Q: The target is an AraC-like DNA-binding protein from Gammaproteobacteria, possibly a single domain of it: MALSLPLPHDPRLQQIGDSLQVHLDDPRTLMDWSRCLGASEKTLSRLFQRETGLTFRAWRQRLRLLSALTLLEQGDSVTAVALGCGYDSPSAFISVFRQQFGTTPGNFFMY

The starting minibinder is: MSKEEEERNLKNFAIVLRGIREYYEEKGNPGQEVKGFAYIDEFMEIARSSKTPEEAIKRIKEFLSQ

Here is the predicted structure of the unmutated complex.
Amino acid sequence: MALSLPLPHDPRLQQIGDSLQVHLDDPRTLMDWSRCLGASEKTLSRLFQRETGLTFRAWRQRLRLLSALTLLEQGDSVTAVALGCGYDSPSAFISVFRQQFGTTPGNFFMY
Amino acid sequence: MSKEEEERNLKNFAIVLRGIREYYEEKGNPGQEVKGFAYIDEFMEIARSSKTPEEAIKRIKEFLSQ
């Protein structure tokens, strides 16, 4: 199962990634980012796919999931982590986690 | 995939996440764990081939330090 988060090379994509690492809950779409960076959305989308193998949306979701897991591993609450990583609710995060891992966050870290 | 294999993979994944987090915390760079996320698949192999969680974490930190 591939859970790695490939990092992009293009400086504009790196800027997006660097911002998201600091502001995990940032809701900006790739279109929003394209306007901020003065680039076409199609260009950024194509580069994201080519350089990481993921769409921007998929890449962001994986970043958020992995970041949430490291916070849970260190003991932060499921609620605080879910909301801080941009999930709409603890239930939304638990659903994504269960879909990915077949268990709940509580069960995952008990062992 | 068997239930036992899934459980082992989940345990190994937790070990990998802990190794990544500890490395960047120790280096004074909390929040830069994303750099380690690029290598999770490699770290899963390290965890599978390690005798203990402590060995796996040591090897993961060594990988990240290069």
């Amino acid at each position: 199962m591939a859970l790695s988060l490939p990092l992009p090379h293009d400086p504009r994509l790196q800027q997006i990634g660097d911002s998201l690492q600091v502001h995990l809950d940032d809701p900006r779409t790739l279109m929003d980012w394209s306007r901020c960076l003065g680039a076409s959305e199609k260009t950024l989308s194509r580069l994201f796919q080519r350089e990481t193998g993921l769409t921007f949306r998929a890449w962001r979701q994986r970043l958020r999931l992995l970041s949430a897991l490291t916070l849970l591993e260190q003991g932060d609450s499921v609620t605080a982590v879910a909301l801080g990583c941009g999930y709409d609710s603890p239930s939304a995060f638990i659903s994504v986690f269960r879909q990915q891992f077949g268990t709940t966050p509580g069960n995952f870290f008990m062992y | 995939m068997s239930k036992e294999e899934e459980e082992r993979n989940l345990k190994n994944f937790a070990i990998v996440l802990r190794g990544i987090r500890e490395y960047y915390e120790e280096k004074g760079n909390p929040g830069q764990e994303v750099k380690g996320f690029a290598y999770i698949d490699e770290f899963m192999e390290i965890a599978r081939s390690s005798k203990t969680p402590e060995e796996a974490i040591k090897r993961i930190k060594e990988f990240l330090s290069q």

A: Structures and binding effects here are all model predictions, so experiments might show otherwise.

Q: The first mutant has R21Q and F37L. Binder R21 forms a salt bridge with target E73, while binder F37 rests against target L5, L63, L66, S67 and T70. Does binding get worse or better?

A: Much worse, by prediction, and the binder has no reliable placement. Leucine may underfill the ring's space, but the two swaps cannot be separated.

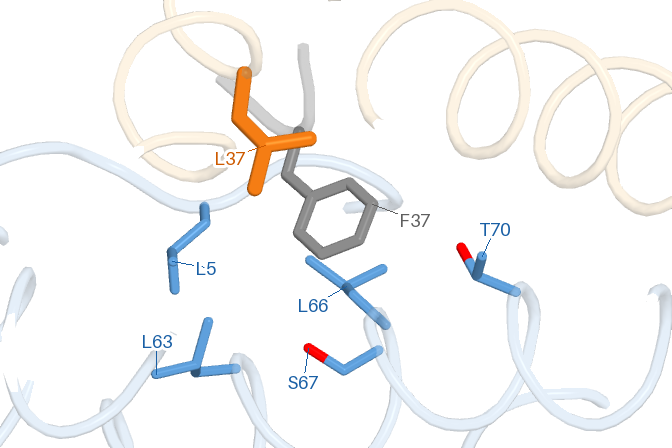
F37L beside target L5, L63, L66, S67 and T70, with the old side chain gray, the new one orange and target residues blue. Throughout, dashed lines are the polar contacts of just the one model drawn; only those that persist from model to model count as bonds in the text.

Q: Binder R18 lies against target E73. Would R18M be worth keeping?

A: No, predicted binding declines. Methionine still touches E73, so the contacts explain little, though losing a positive charge near that glutamate may matter.

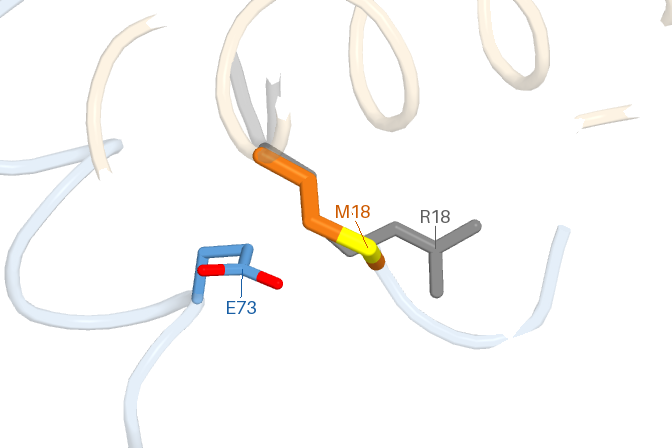
R18M beside target E73.

Q: Rate F37M alone, replacing the ring by target L5, L63 and L66: helps, hurts or neutral?

A: It hurts predicted binding badly, leaving the pose uncertain. Methionine is hydrophobic but flexible, which suggests this patch needs a broad, rigid ring.

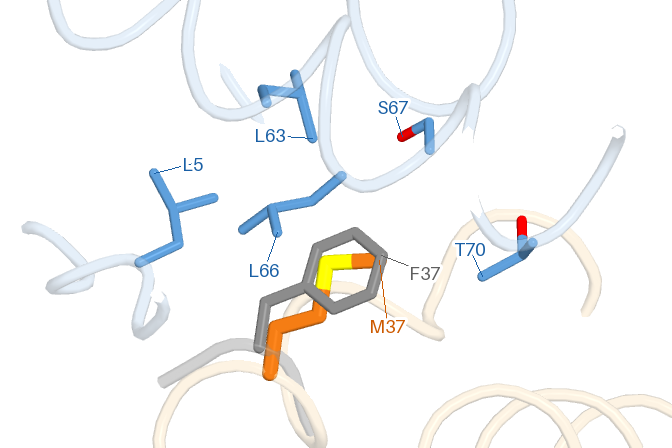
F37M among target L5, L63, L66, S67 and T70.

Q: Binder R21 pairs with target E73, and binder D41 hydrogen-bonds to target S4. Is binding worse or better with R21E and D41E?

A: Far worse, the model predicts, with no dependable pose. A glutamate at 21 could repel E73, and a longer acid at 41 could miss S4. Either might be responsible.

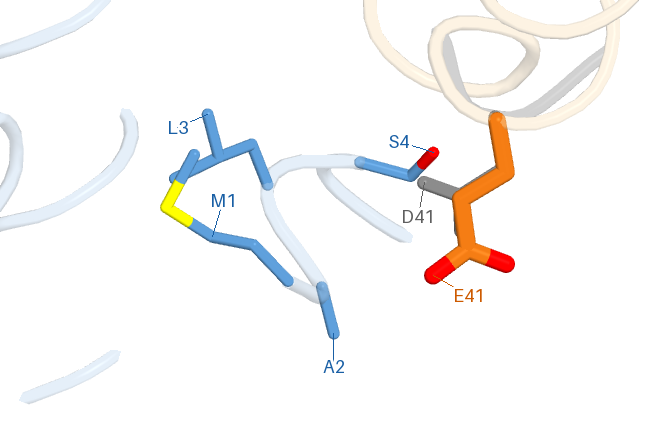
D41E beside target M1, A2, L3 and S4.

Q: Besides pairing with target E73, binder R21 touches target Q74. Is R21S worth adopting?

A: Not especially; predicted binding hardly changes. Serine loses the salt bridge and only grazes Q74, so that bridge seems dispensable. The start remains the best design so far.

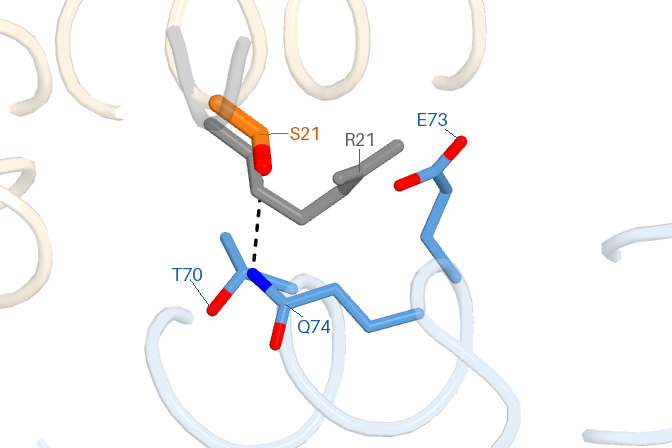
R21S near target T70, E73 and Q74.

Q: Binder A38 touches target L7, and binder I40 nestles against target L3, S4 and L66. How do A38S and I40W rate together?

A: They hurt predicted binding, and the pose becomes unreliable. Tryptophan may be too bulky here, or serine too polar beside L7.

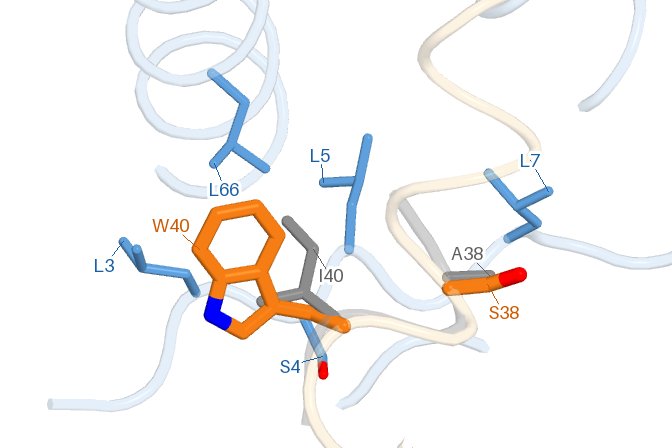
I40W and A38S among target L3, S4, L5, L7 and L66.

Q: Binder R18 meets target E73, while binder G31 and K35 skim target Q21 and L7 respectively. Worse or better with R18N, G31S and K35T?

A: Much worse in the prediction, which finds no convincing pose. Losing R18 may contribute, as R18M suggests, but the other swaps could too.

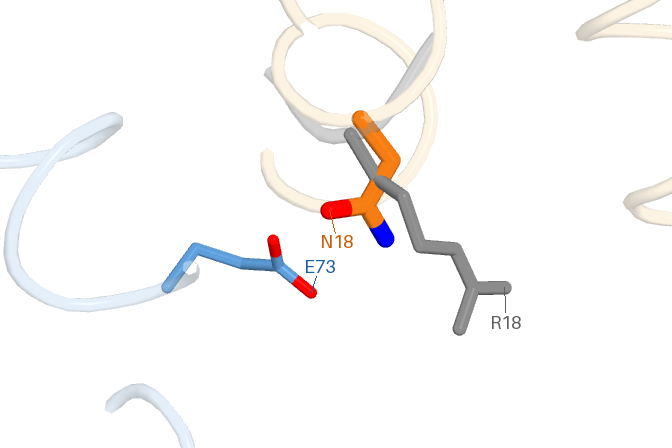
R18N beside target E73.

Q: Back to the binder's ring by target L5, L63 and L66. Would F37Y be worth keeping?

A: Not particularly; computed binding stays about level. Tyrosine retains the backbone hydrogen bond to target L5 and contact with L5 and L66. It gives up packing against L63, S67 and T70 but hydrogen-bonds to T70. Preserving the ring probably explains the tolerance.

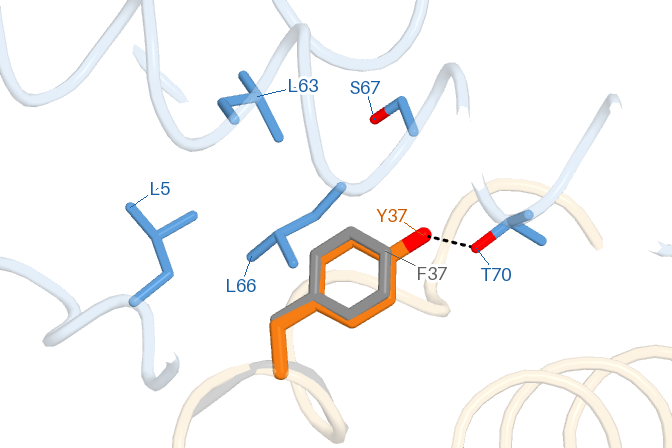
F37Y among target L5, L63, L66, S67 and T70.

Q: Binder V34 sits against target Q21 and L63. Does V34T help, hurt or do neither?

A: It is predicted to be neutral. Threonine has valine's branched shape and keeps the same partners, so this partly polar spot apparently accepts a hydroxyl.

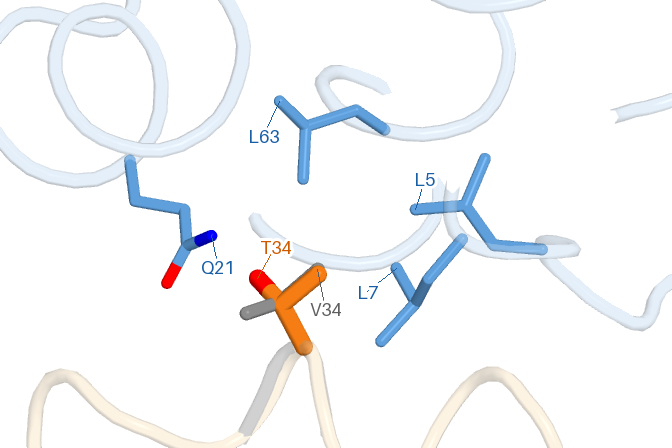
V34T near target L5, L7, Q21 and L63.

Q: Next come L17M, G31E and F37Q. Binder L17 touches target L69 and T70, G31 brushes target Q21, and F37 covers the target's leucine patch. Worse or better?

A: Far worse, by prediction, with no trustworthy pose. A polar amide replacing the ring is a plausible cause, though it is not isolated.

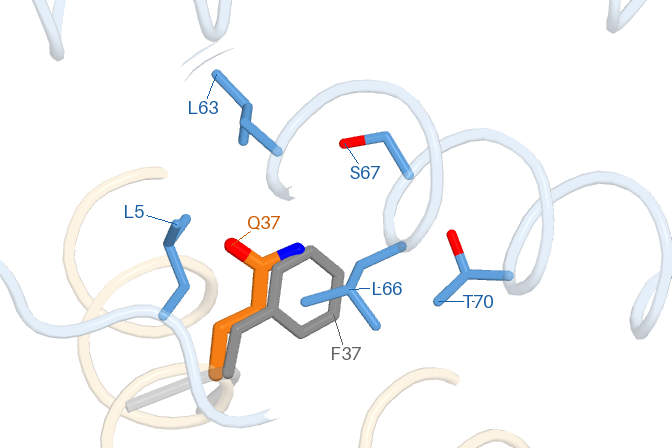
F37Q, overlaid on the earlier design's pose, with target L5, L63, L66, S67 and T70.

Q: Would G31I with I40Q be worth adopting? Binder G31 just reaches target Q21, and I40 lies against target L3, S4 and L66.

A: No, predicted binding falls sharply and the placement is uncertain. Glutamine may suit those leucines poorly, or isoleucine may crowd the space glycine leaves. The start is still the best design so far.

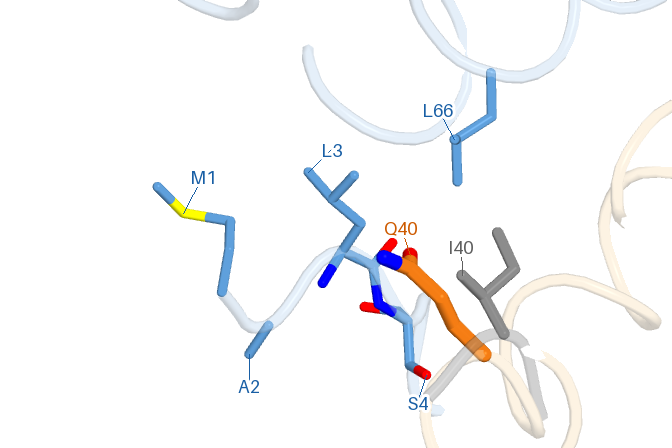
I40Q, overlaid on the earlier design's pose, with target M1, A2, L3, S4 and L66.

Q: Rate A14I with E33Y. Binder A14 touches target F108, while binder E33 has no lasting target contact.

A: They help predicted binding greatly, and this becomes the best design so far. Isoleucine reaches target F109 as well as F108. The tyrosine leans on target T70, displacing binder L17 and F37 from it, and the backbones of binder Y33 and V34 hydrogen-bond to target Q21. Both swaps plausibly bury more surface, so neither gets sole credit.

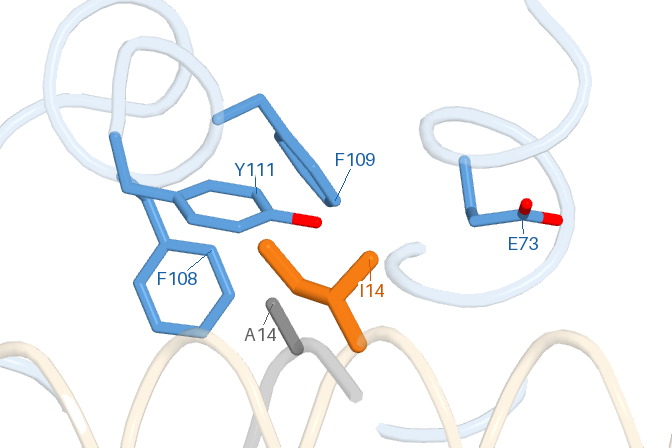
A14I near target E73, F108, F109 and Y111.

Q: In this new design, binder R18 has a salt bridge to target E73, and G31 still grazes target Q21. Worse or better with R18H and G31S?

A: Much worse, the model says. Histidine hydrogen-bonds to E73 without the salt bridge, and serine only skims Q21. Binder V34 loses its bond to Q21, and F37 leaves target L63. Lost charge or a shifted second helix could be the reason.

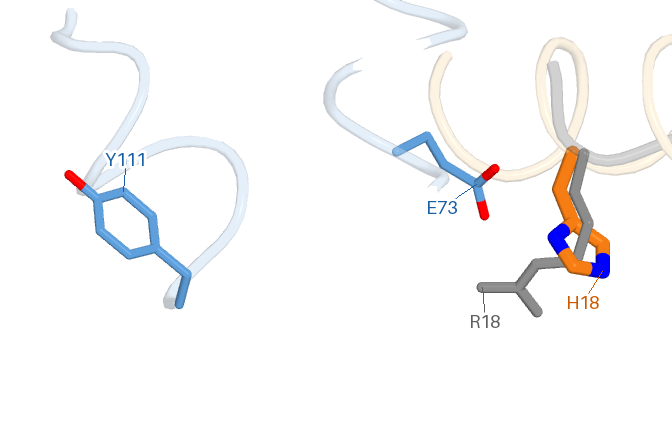
R18H near target E73 and Y111.

Q: Binder Q32 lightly touches target Q21. Would Q32K be worth keeping together with R18M, which replaces that partner of target E73?

A: No, predicted binding drops steeply. Methionine touches E73 but cannot pair with its charge, and lysine stays marginal at Q21. Binder L17 and F37 regain target T70, to no avail. The earlier R18M result points toward the missing arginine, without clearing Q32K.

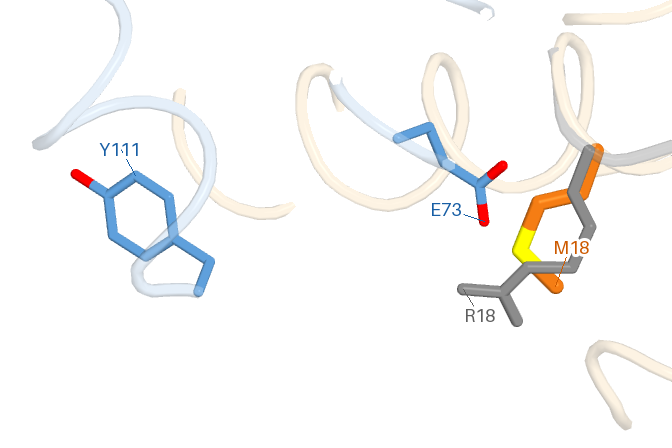
R18M near target E73 and Y111.

Q: Binder L17 now rests only on target L69. How does L17Y rate?

A: It helps predicted binding, and joins I14 and Y33 in the best design so far. Tyrosine keeps target L69, adds packing against E73 and F109, and hydrogen-bonds to T70 and E73. A ring tipped with a hydroxyl seems suited to this border between hydrophobic and polar surface. Binder R18 and R21 lose some packing, while binder L10 and F13 reach target Y111 and A2.

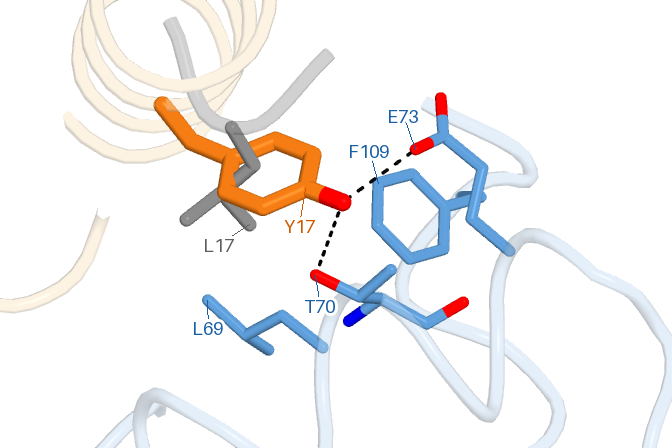
L17Y among target L69, T70, E73 and F109.

Q: Binder K11, N29 and Y39 make no steady target contact. Is binding worse or better with K11R, N29E and Y39L?

A: Better, by prediction, so all three are kept. Arginine lies against target Y111, perhaps because its flat, charged tip suits an aromatic ring. E29 and L39 stay off the target, but could act through the binder's fold, so the credit cannot be assigned.

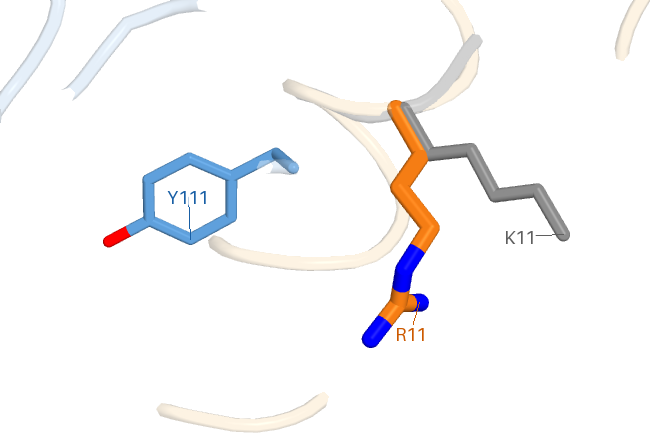
K11R beside target Y111.

Q: Which design is best overall?

A: That last mutant, carrying K11R, A14I, L17Y, N29E, E33Y and Y39L. It is predicted to bind far better than the start, with a confidently modelled interface.

Its sequence is: MSKEEEERNLRNFIIVYRGIREYYEEKGEPGQYVKGFALIDEFMEIARSSKTPEEAIKRIKEFLSQ

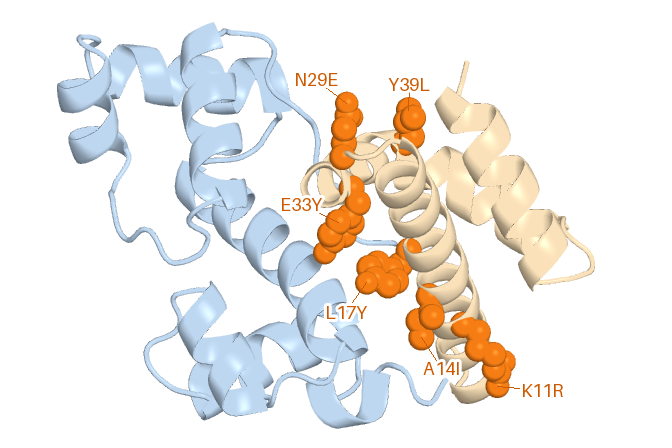
The whole final complex, with the target pale blue, the binder pale orange and side chains that differ from the start as orange spheres.

Q: What does this target want from a binder?

A: The predictions favor broad hydrophobic coverage edged with polar contacts. On the binder's first helix, L10, F13 and I14 cover the area around target F108, although L10 and F13 are never varied. Tyrosine at 17 links target L69 and F109 to T70 and E73. Arginine at 18 supplies positive charge beside E73, whereas arginine at 21 can give way to serine in the starting design. R11 meets target Y111, though its benefit is not isolated.

On the second helix, binder position 37 favors an aromatic ring against target L5 and L66, and 34 accepts valine or threonine. Y33 hydrogen-bonds to target T70, and I40 lies along the target's N-terminal loop.

The predictions argue against removing the ring at 37 or the arginine at 18. Replacing G31 or I40 also looks risky, but that evidence comes only from combined swaps.